Mutations in a minibinder for a Streptomycetaceae ATPase domain

The target is a histidine kinase/HSP90-like ATPase domain-containing protein from Streptomycetaceae, or possibly one domain of it: MTATTFGTGPAADLSAQFPVLPAPRPGLFLRQRLGGITAHLTADQETVHTVRSLALTVLVAHGVDLETAESAQLVLSELIGNAVRAGGEHVPLVVEVHRAEHDAVVTVHDPLADVGPRRTGTAPDSDEAESGRGLVLLDVLAPGWTVSPSAIGKRIRCRIPAAS

The starting binder has 73 residues: SEEEYEKAEKIFEKYGKVIRKKWKNGELKPENIYKYMYLYYDFHDDDDGDDDEIENMPETLEELEEFLKEIAA

The predicted pose of the binder on its target:
Amino acid sequence: MTATTFGTGPAADLSAQFPVLPAPRPGLFLRQRLGGITAHLTADQETVHTVRSLALTVLVAHGVDLETAESAQLVLSELIGNAVRAGGEHVPLVVEVHRAEHDAVVTVHDPLADVGPRRTGTAPDSDEAESGRGLVLLDVLAPGWTVSPSAIGKRIRCRIPAAS
Amino acid sequence: SEEEYEKAEKIFEKYGKVIRKKWKNGELKPENIYKYMYLYYDFHDDDDGDDDEIENMPETLEELEEFLKEIAA
Repeated sequence: MTATTFGTGPAADLSAQFPVLPAPRPGLFLRQRLGGITAHLTADQETVHTVRSLALTVLVAHGVDLETAESAQLVLSELIGNAVRAGGEHVPLVVEVHRAEHDAVVTVHDPLADVGPRRTGTAPDSDEAESGRGLVLLDVLAPGWTVSPSAIGKRIRCRIPAAS
Repeated sequence: SEEEYEKAEKIFEKYGKVIRKKWKNGELKPENIYKYMYLYYDFHDDDDGDDDEIENMPETLEELEEFLKEIAA
């Protein structure tokens, strides 16, 4: 009841700590994680918008500087966009967004094992250049990004270093 | 145990191939591939979260295989 003591229950009525996650709904399930969130989604305009917006809000709430959080949001948008282009509307995704030290980490798990970012020399004006434009962004904002296989697809992990 | 983890991973791989193939062919509802990915992530994350998206989460290898077989059908 009163906000004067530390022994009050959870921060429901007193502390502006971390954002409250939206309630689960069909095609979108969110979990709190250490330093961030995990989102299980079926990609569509609304679920993608929600996850992108939460990525920024959650990172800032966990102490990531705004510039780094905005870069993470841009990386996330590119990763989701690549997956939607390859797997179509309603492609299922798992997205992790969290703080690591002062950096942001974004991971997207999609079921498209044979389609994804490749590190190849590509002329910017070719059809491959359109799909390779995201790799330039990843190399700039999340140097050292990795791809690892899963039983159904792949995970793309991007660490976005804190701005100095 | 290590032996159980190896067996579970093989079960995920077996049904993951089936589920992905059917999904790409338009033979699987999106909710079923979503359920697979949710369960796969939950298994590998070792998180003790209580909110679940999936009813009757499998707790044994036999239950896991039966669950995955159903969503792959």

The site spans strands carrying the target's F29, R31, H40, P92, V94 and H109, and loops carrying its P111, A151 and I152. The binder meets it with two helices and an acidic loop. Nothing here has been assayed: every structure and every effect on binding is a model's prediction. Each candidate is made from the best design so far, the template, and compared with it.

In your view, is Y to F at position 36, with D to E at 50, a gain or a loss? A large predicted gain. Without its hydroxyl, ring 36 on the second helix shifts from the target's I152 to A151, while binder R20 gains contact with the target's P111 and G153. Loop position 50 has no lasting contact either way, so the ring is the likelier cause, though neither mutation is isolated. This candidate becomes the template.

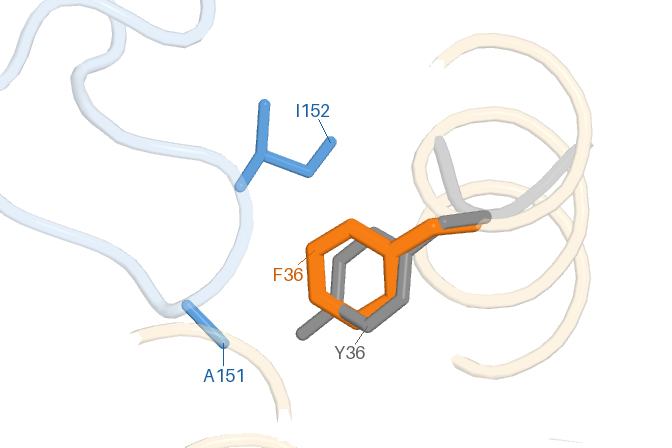
Y to F at 36 beside target A151 and I152, with the old side chain gray, the new one orange and target residues blue. Only one of the repeated predictions is pictured each time, with dashes for its possible hydrogen bonds; the text goes by what most predictions agree on, which may be fewer bonds.

Does M to Y at position 37, with E to Y at 53, gain or lose affinity? It is predicted to lose a great deal. M37, on the second helix, nestles among the target's P92, L93, V94, D110, P111 and I152. Tyrosine adds hydrogen bonds to the target's backbone but leaves P92 and L93, perhaps because a rigid ring cannot adapt as methionine does. Loop residue 53 also loses target F29, so the blame may be shared. The template stays.

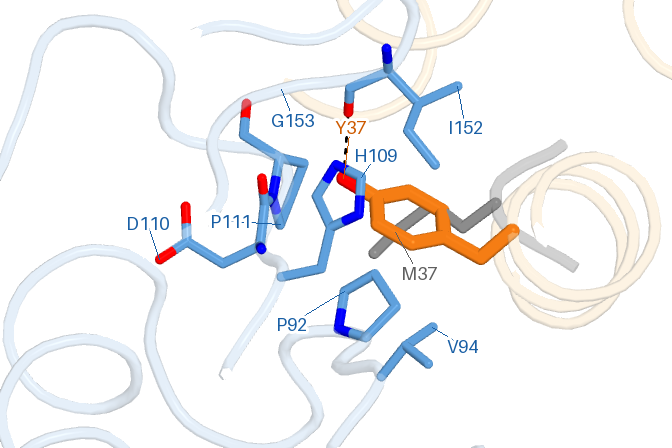
M to Y at 37 among target P92, V94, D110 and I152.

Do D to F at position 47 and D to I at 51 affect binding? They seem to: predicted binding weakens, and neither is kept. In the loop, residue 47 goes from grazing the target's Q32 to lying against R31, while 51 loses a backbone hydrogen bond to that arginine. Removing two negative charges near target arginines may cost more than the new packing repays.

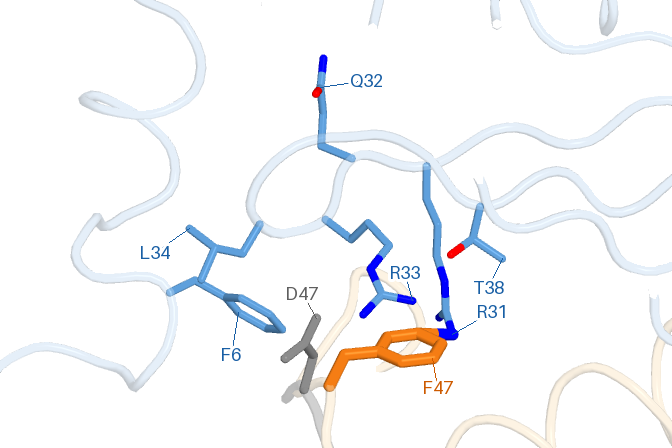
D to F at 47 near target R31, Q32 and R33.

Quickly now, does M to G at position 37, with D to Q at 52, improve binding? No, computed binding is far worse, and both are dropped. The binder cannot be placed reliably. Loop residue D52 only brushes the target's F29 and R31 in the template, so suspicion falls on glycine, which has no side chain to fill methionine's space.

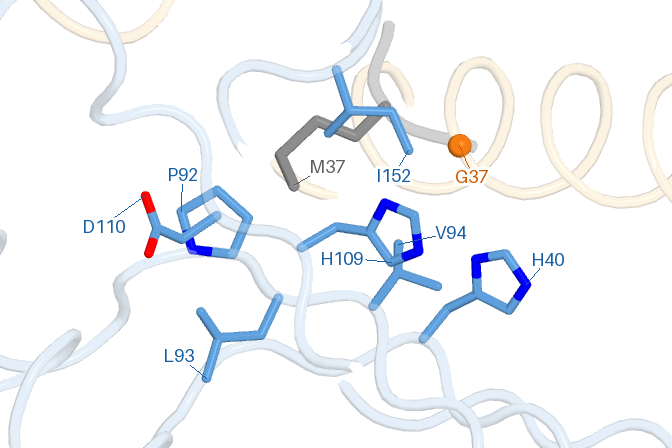
M to G at 37 among target P92, L93, V94 and I152.

May I ask whether D to Y at position 42 is bad news? No, the prediction is good news, and this becomes the template. On the second helix, D42 forms a salt bridge with the target's R31, whereas tyrosine finds no steady partner. Binder F12 gains the target's I152, but other packing is lost, including binder F36 against target A151. The contacts do not readily explain the gain.

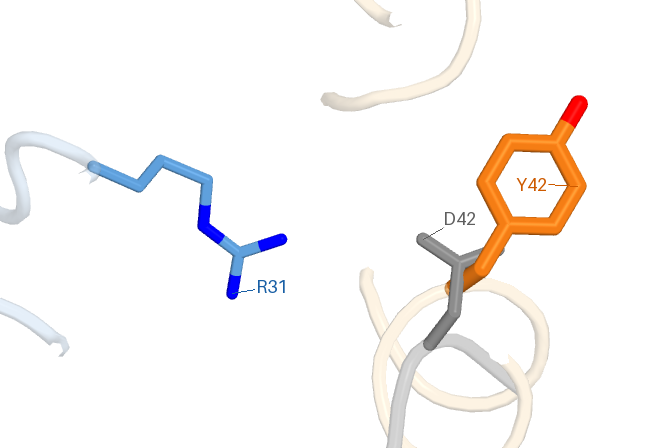
D to Y at 42 beside target R31.

Does H to E at position 44 outperform the template? No, it is predicted to underperform badly, so histidine stays. H44, on the second helix, holds no target residue steadily, while glutamate pairs with the target's R155. Meanwhile, binder F12 and Y40 leave target I152 as binder I19 arrives. That rearrangement may be the cost; a new salt bridge guarantees nothing.

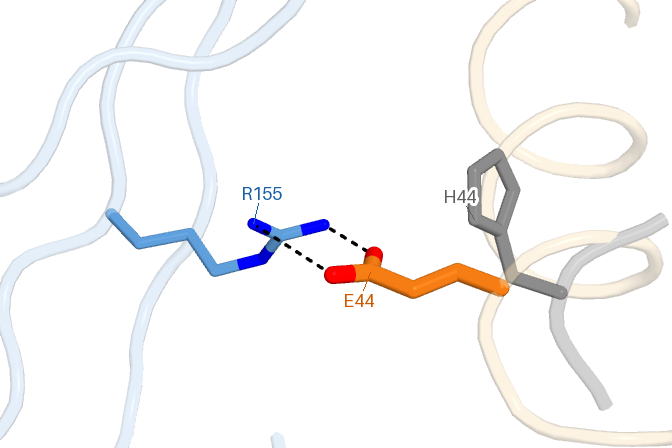
H to E at 44 beside target R155.

Would you call I to F at position 33 a gain or a loss? A large predicted loss. This second-helix isoleucine rests on the target's P92. Phenylalanine reaches P111 too, but the binder shifts, its M37 losing target P111 and its F12 losing target I152. The ring seems too bulky for the original seating, and isoleucine remains.

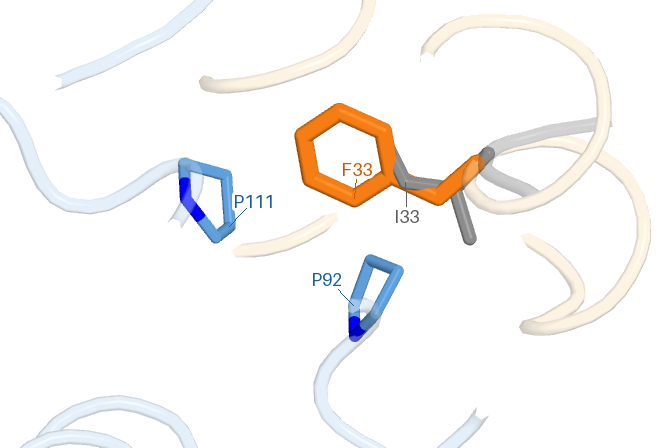
I to F at 33 beside target P92 and P111.

With E to L at position 9 and W to V at 23, is affinity gained or lost? Much is lost in the model, and the template stands. On the first helix, W23 spreads across the target's V91, P92, P111 and L112, whereas little valine scarcely reaches P111. Position 9 gives up only a glancing touch on target A151, so the missing ring probably matters more.

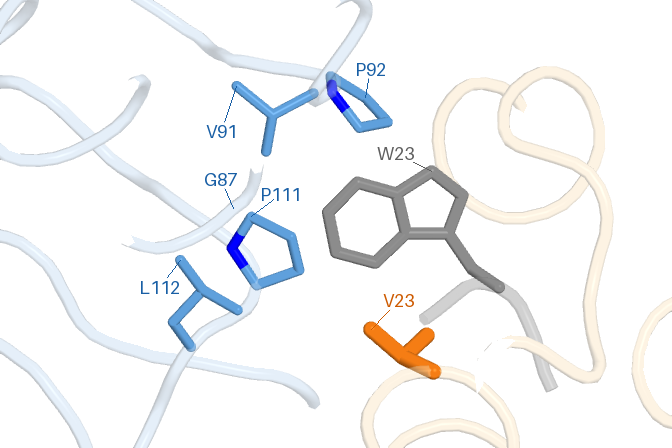
W to V at 23 near target V91, P92, P111 and L112.

Tell me, do K to R at position 17 and M to Q at 37 change binding? Apparently so: predicted binding weakens sharply, and neither carries forward. First-helix position 17 has no stable contact in either form. Glutamine hydrogen-bonds to the backbone of the target's P92 but loses D110 and P111. Though close to methionine in size, it may be too polar for this largely hydrophobic spot.

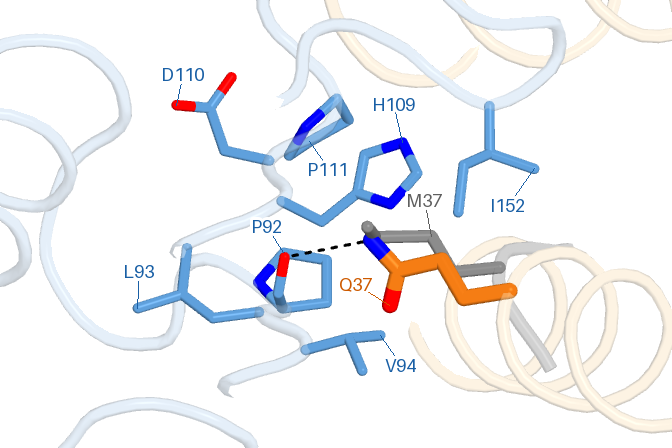
M to Q at 37 among target P92, V94, D110 and P111.

Do R to T at position 20 and W to M at 23 make it bind better? No, it is expected to bind far worse, with no dependable placement, and is set aside. In the template, these first-helix residues together cover the target's V91, P92, P111, L112, I152 and G153. Threonine lacks arginine's reach and methionine lacks tryptophan's flat face; either could be responsible.

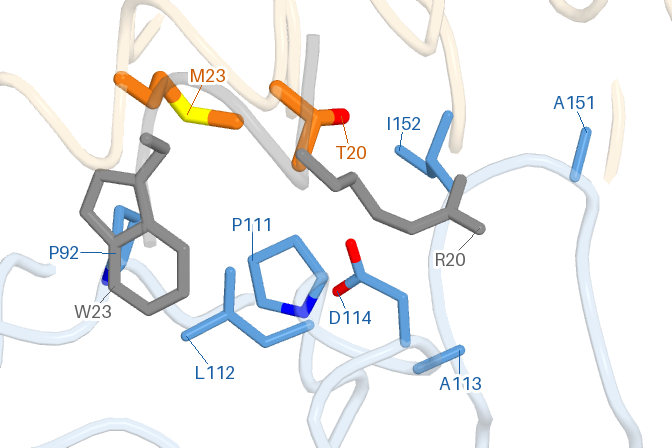
W to M at 23 and R to T at 20 near target P92, P111, L112 and I152.

Is Y to F at position 34, with F to H at 36, bad news? Yes, predicted binding falls, and the template is unchanged. Both second-helix positions keep their target partners, H40 and L41 for 34 and I152 for 36, though binder F12 loses I152. The contacts say little here, but the missing hydroxyl or a more polar ring against isoleucine could contribute.

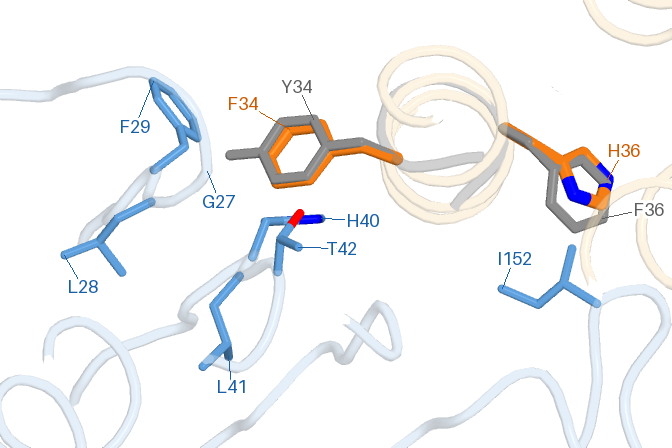
Y to F at 34 and F to H at 36 near target H40, L41 and I152.

Can E to W at position 9, with I to E at 33, outperform the template? No, it falls far short in the prediction, finds no convincing position and is discarded. E9 hardly meets the target's A151, while I33 sits against its P92. Putting a charge on that nonpolar ring is plausibly costly, although the bulky tryptophan may interfere too.

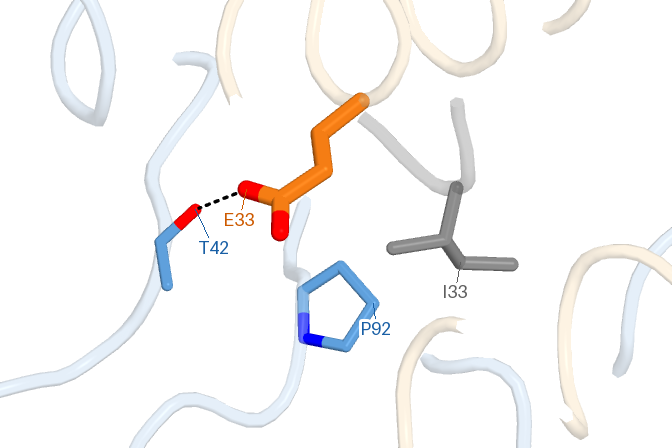
I to E at 33 near target T42 and P92.

What do you make of E to V at position 9 with E to Y at 53, gain or loss? A predicted gain, and both enter the template. Position 9 still only skims the target's A151. Residue 53, without a steady partner as glutamate, now lies along the target's P24, R25 and P26. Aromatic rings often pack well on proline, which may explain the gain, though valine could contribute. The same tyrosine found no partner alongside Y37, so context seems to matter.

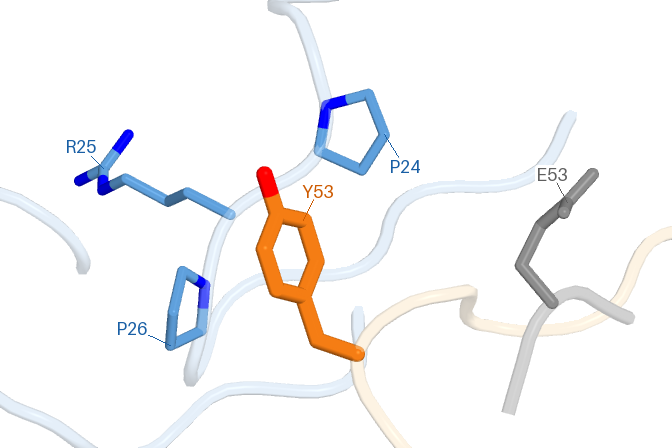
E to Y at 53 beside target P24, R25 and P26, with the old binder laid onto the new pose.

Does F to H at position 36, with M to Y at 37, raise or lower affinity? Predicted affinity drops steeply, and neither is retained. In the template both residues touch the target's I152, with M37 also reaching the strands; the candidate has no trustworthy arrangement to inspect. Each mutation has appeared in another losing pair, which suggests this patch dislikes polar rings.

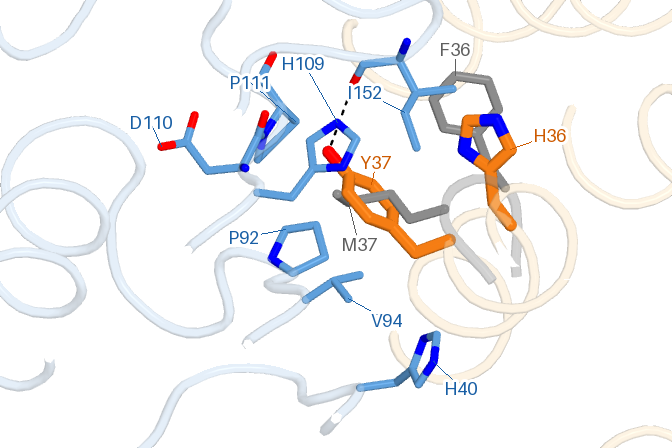
M to Y at 37 and F to H at 36 near target P92, V94, P111 and I152.

Is binding affected by Y to M at position 34 and Y to I at 38? It seems so: modelled binding weakens, and both tyrosines stay. Methionine keeps the target's G27 and L41 but loses H40, including a hydrogen bond to its backbone. One helical turn along, isoleucine still touches the target's F29 and H40. Those rings may prefer aromatic partners.

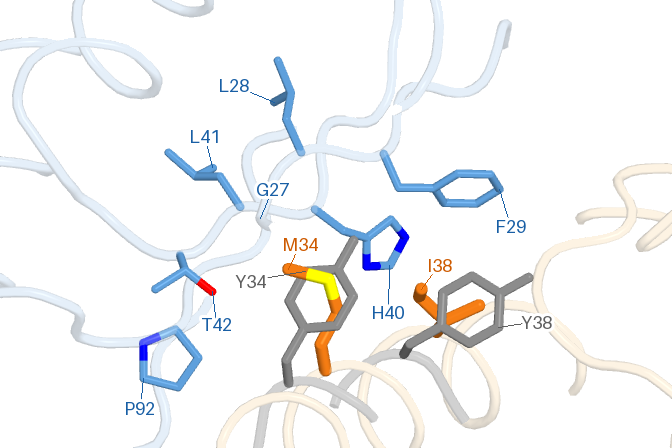
Y to M at 34 and Y to I at 38 near target G27, F29, H40 and L41.

Does M to W at position 37, with D to E at 47, beat the template? No, it is predicted to do far worse, and its placement is uncertain. Tryptophan may overfill methionine's space between the target's P92 and I152. Glutamate keeps the charge at 47, but its extra length could disturb aspartate's packing on target R31 and salt bridge to R33.

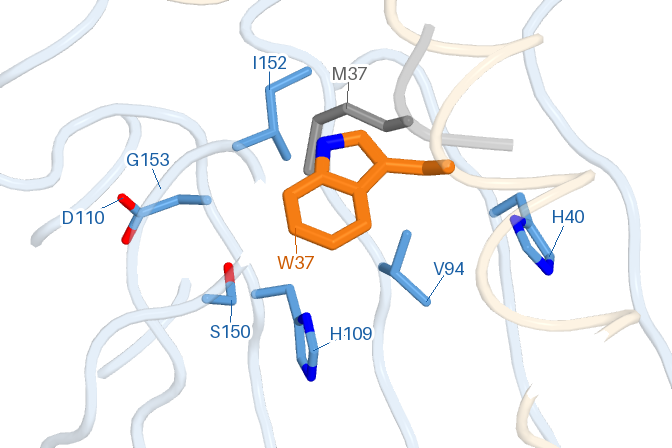
M to W at 37 among target V94, H109, D110 and I152.

The best design overall carries V9, F36, Y42, E50 and Y53, and is predicted to bind far better than the start, with a confidently modelled interface: SEEEYEKAVKIFEKYGKVIRKKWKNGELKPENIYKFMYLYYYFHDDDDGEDDYIENMPETLEELEEFLKEIAA

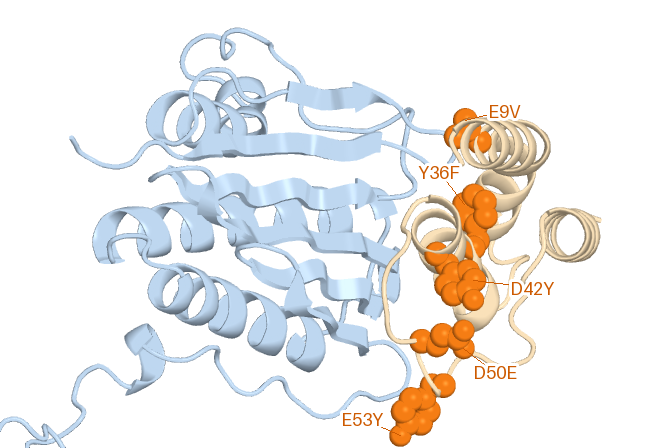
The whole final complex, target pale blue and binder pale orange, with side chains that differ from the start as orange spheres.

So what does this target want? The predictions favor a closely fitted, mostly hydrophobic center over its P92, P111 and I152: flexible methionine at binder position 37, compact isoleucine at 33, broad tryptophan at 23, long arginine at 20 and phenylalanine at 36. Around it they favor tyrosines at 34 and 38 by the target's H40, tyrosine at 53 by its P24 to P26 loop, and aspartates at 47 and 51 near its R31 and R33. Most of these preferences are inferred from paired mutations. Binder Y40 and Y41 also line the interface, the latter hydrogen-bonding to target E96, H109 and R155, but neither is varied.

The predictions argue against shrinking 23, adding bulk or charge at 33, and making 37 tiny, polar or aromatic. They also warn against chasing salt bridges for their own sake, since computed binding improves when one disappears at 42 and falls sharply when one appears at 44.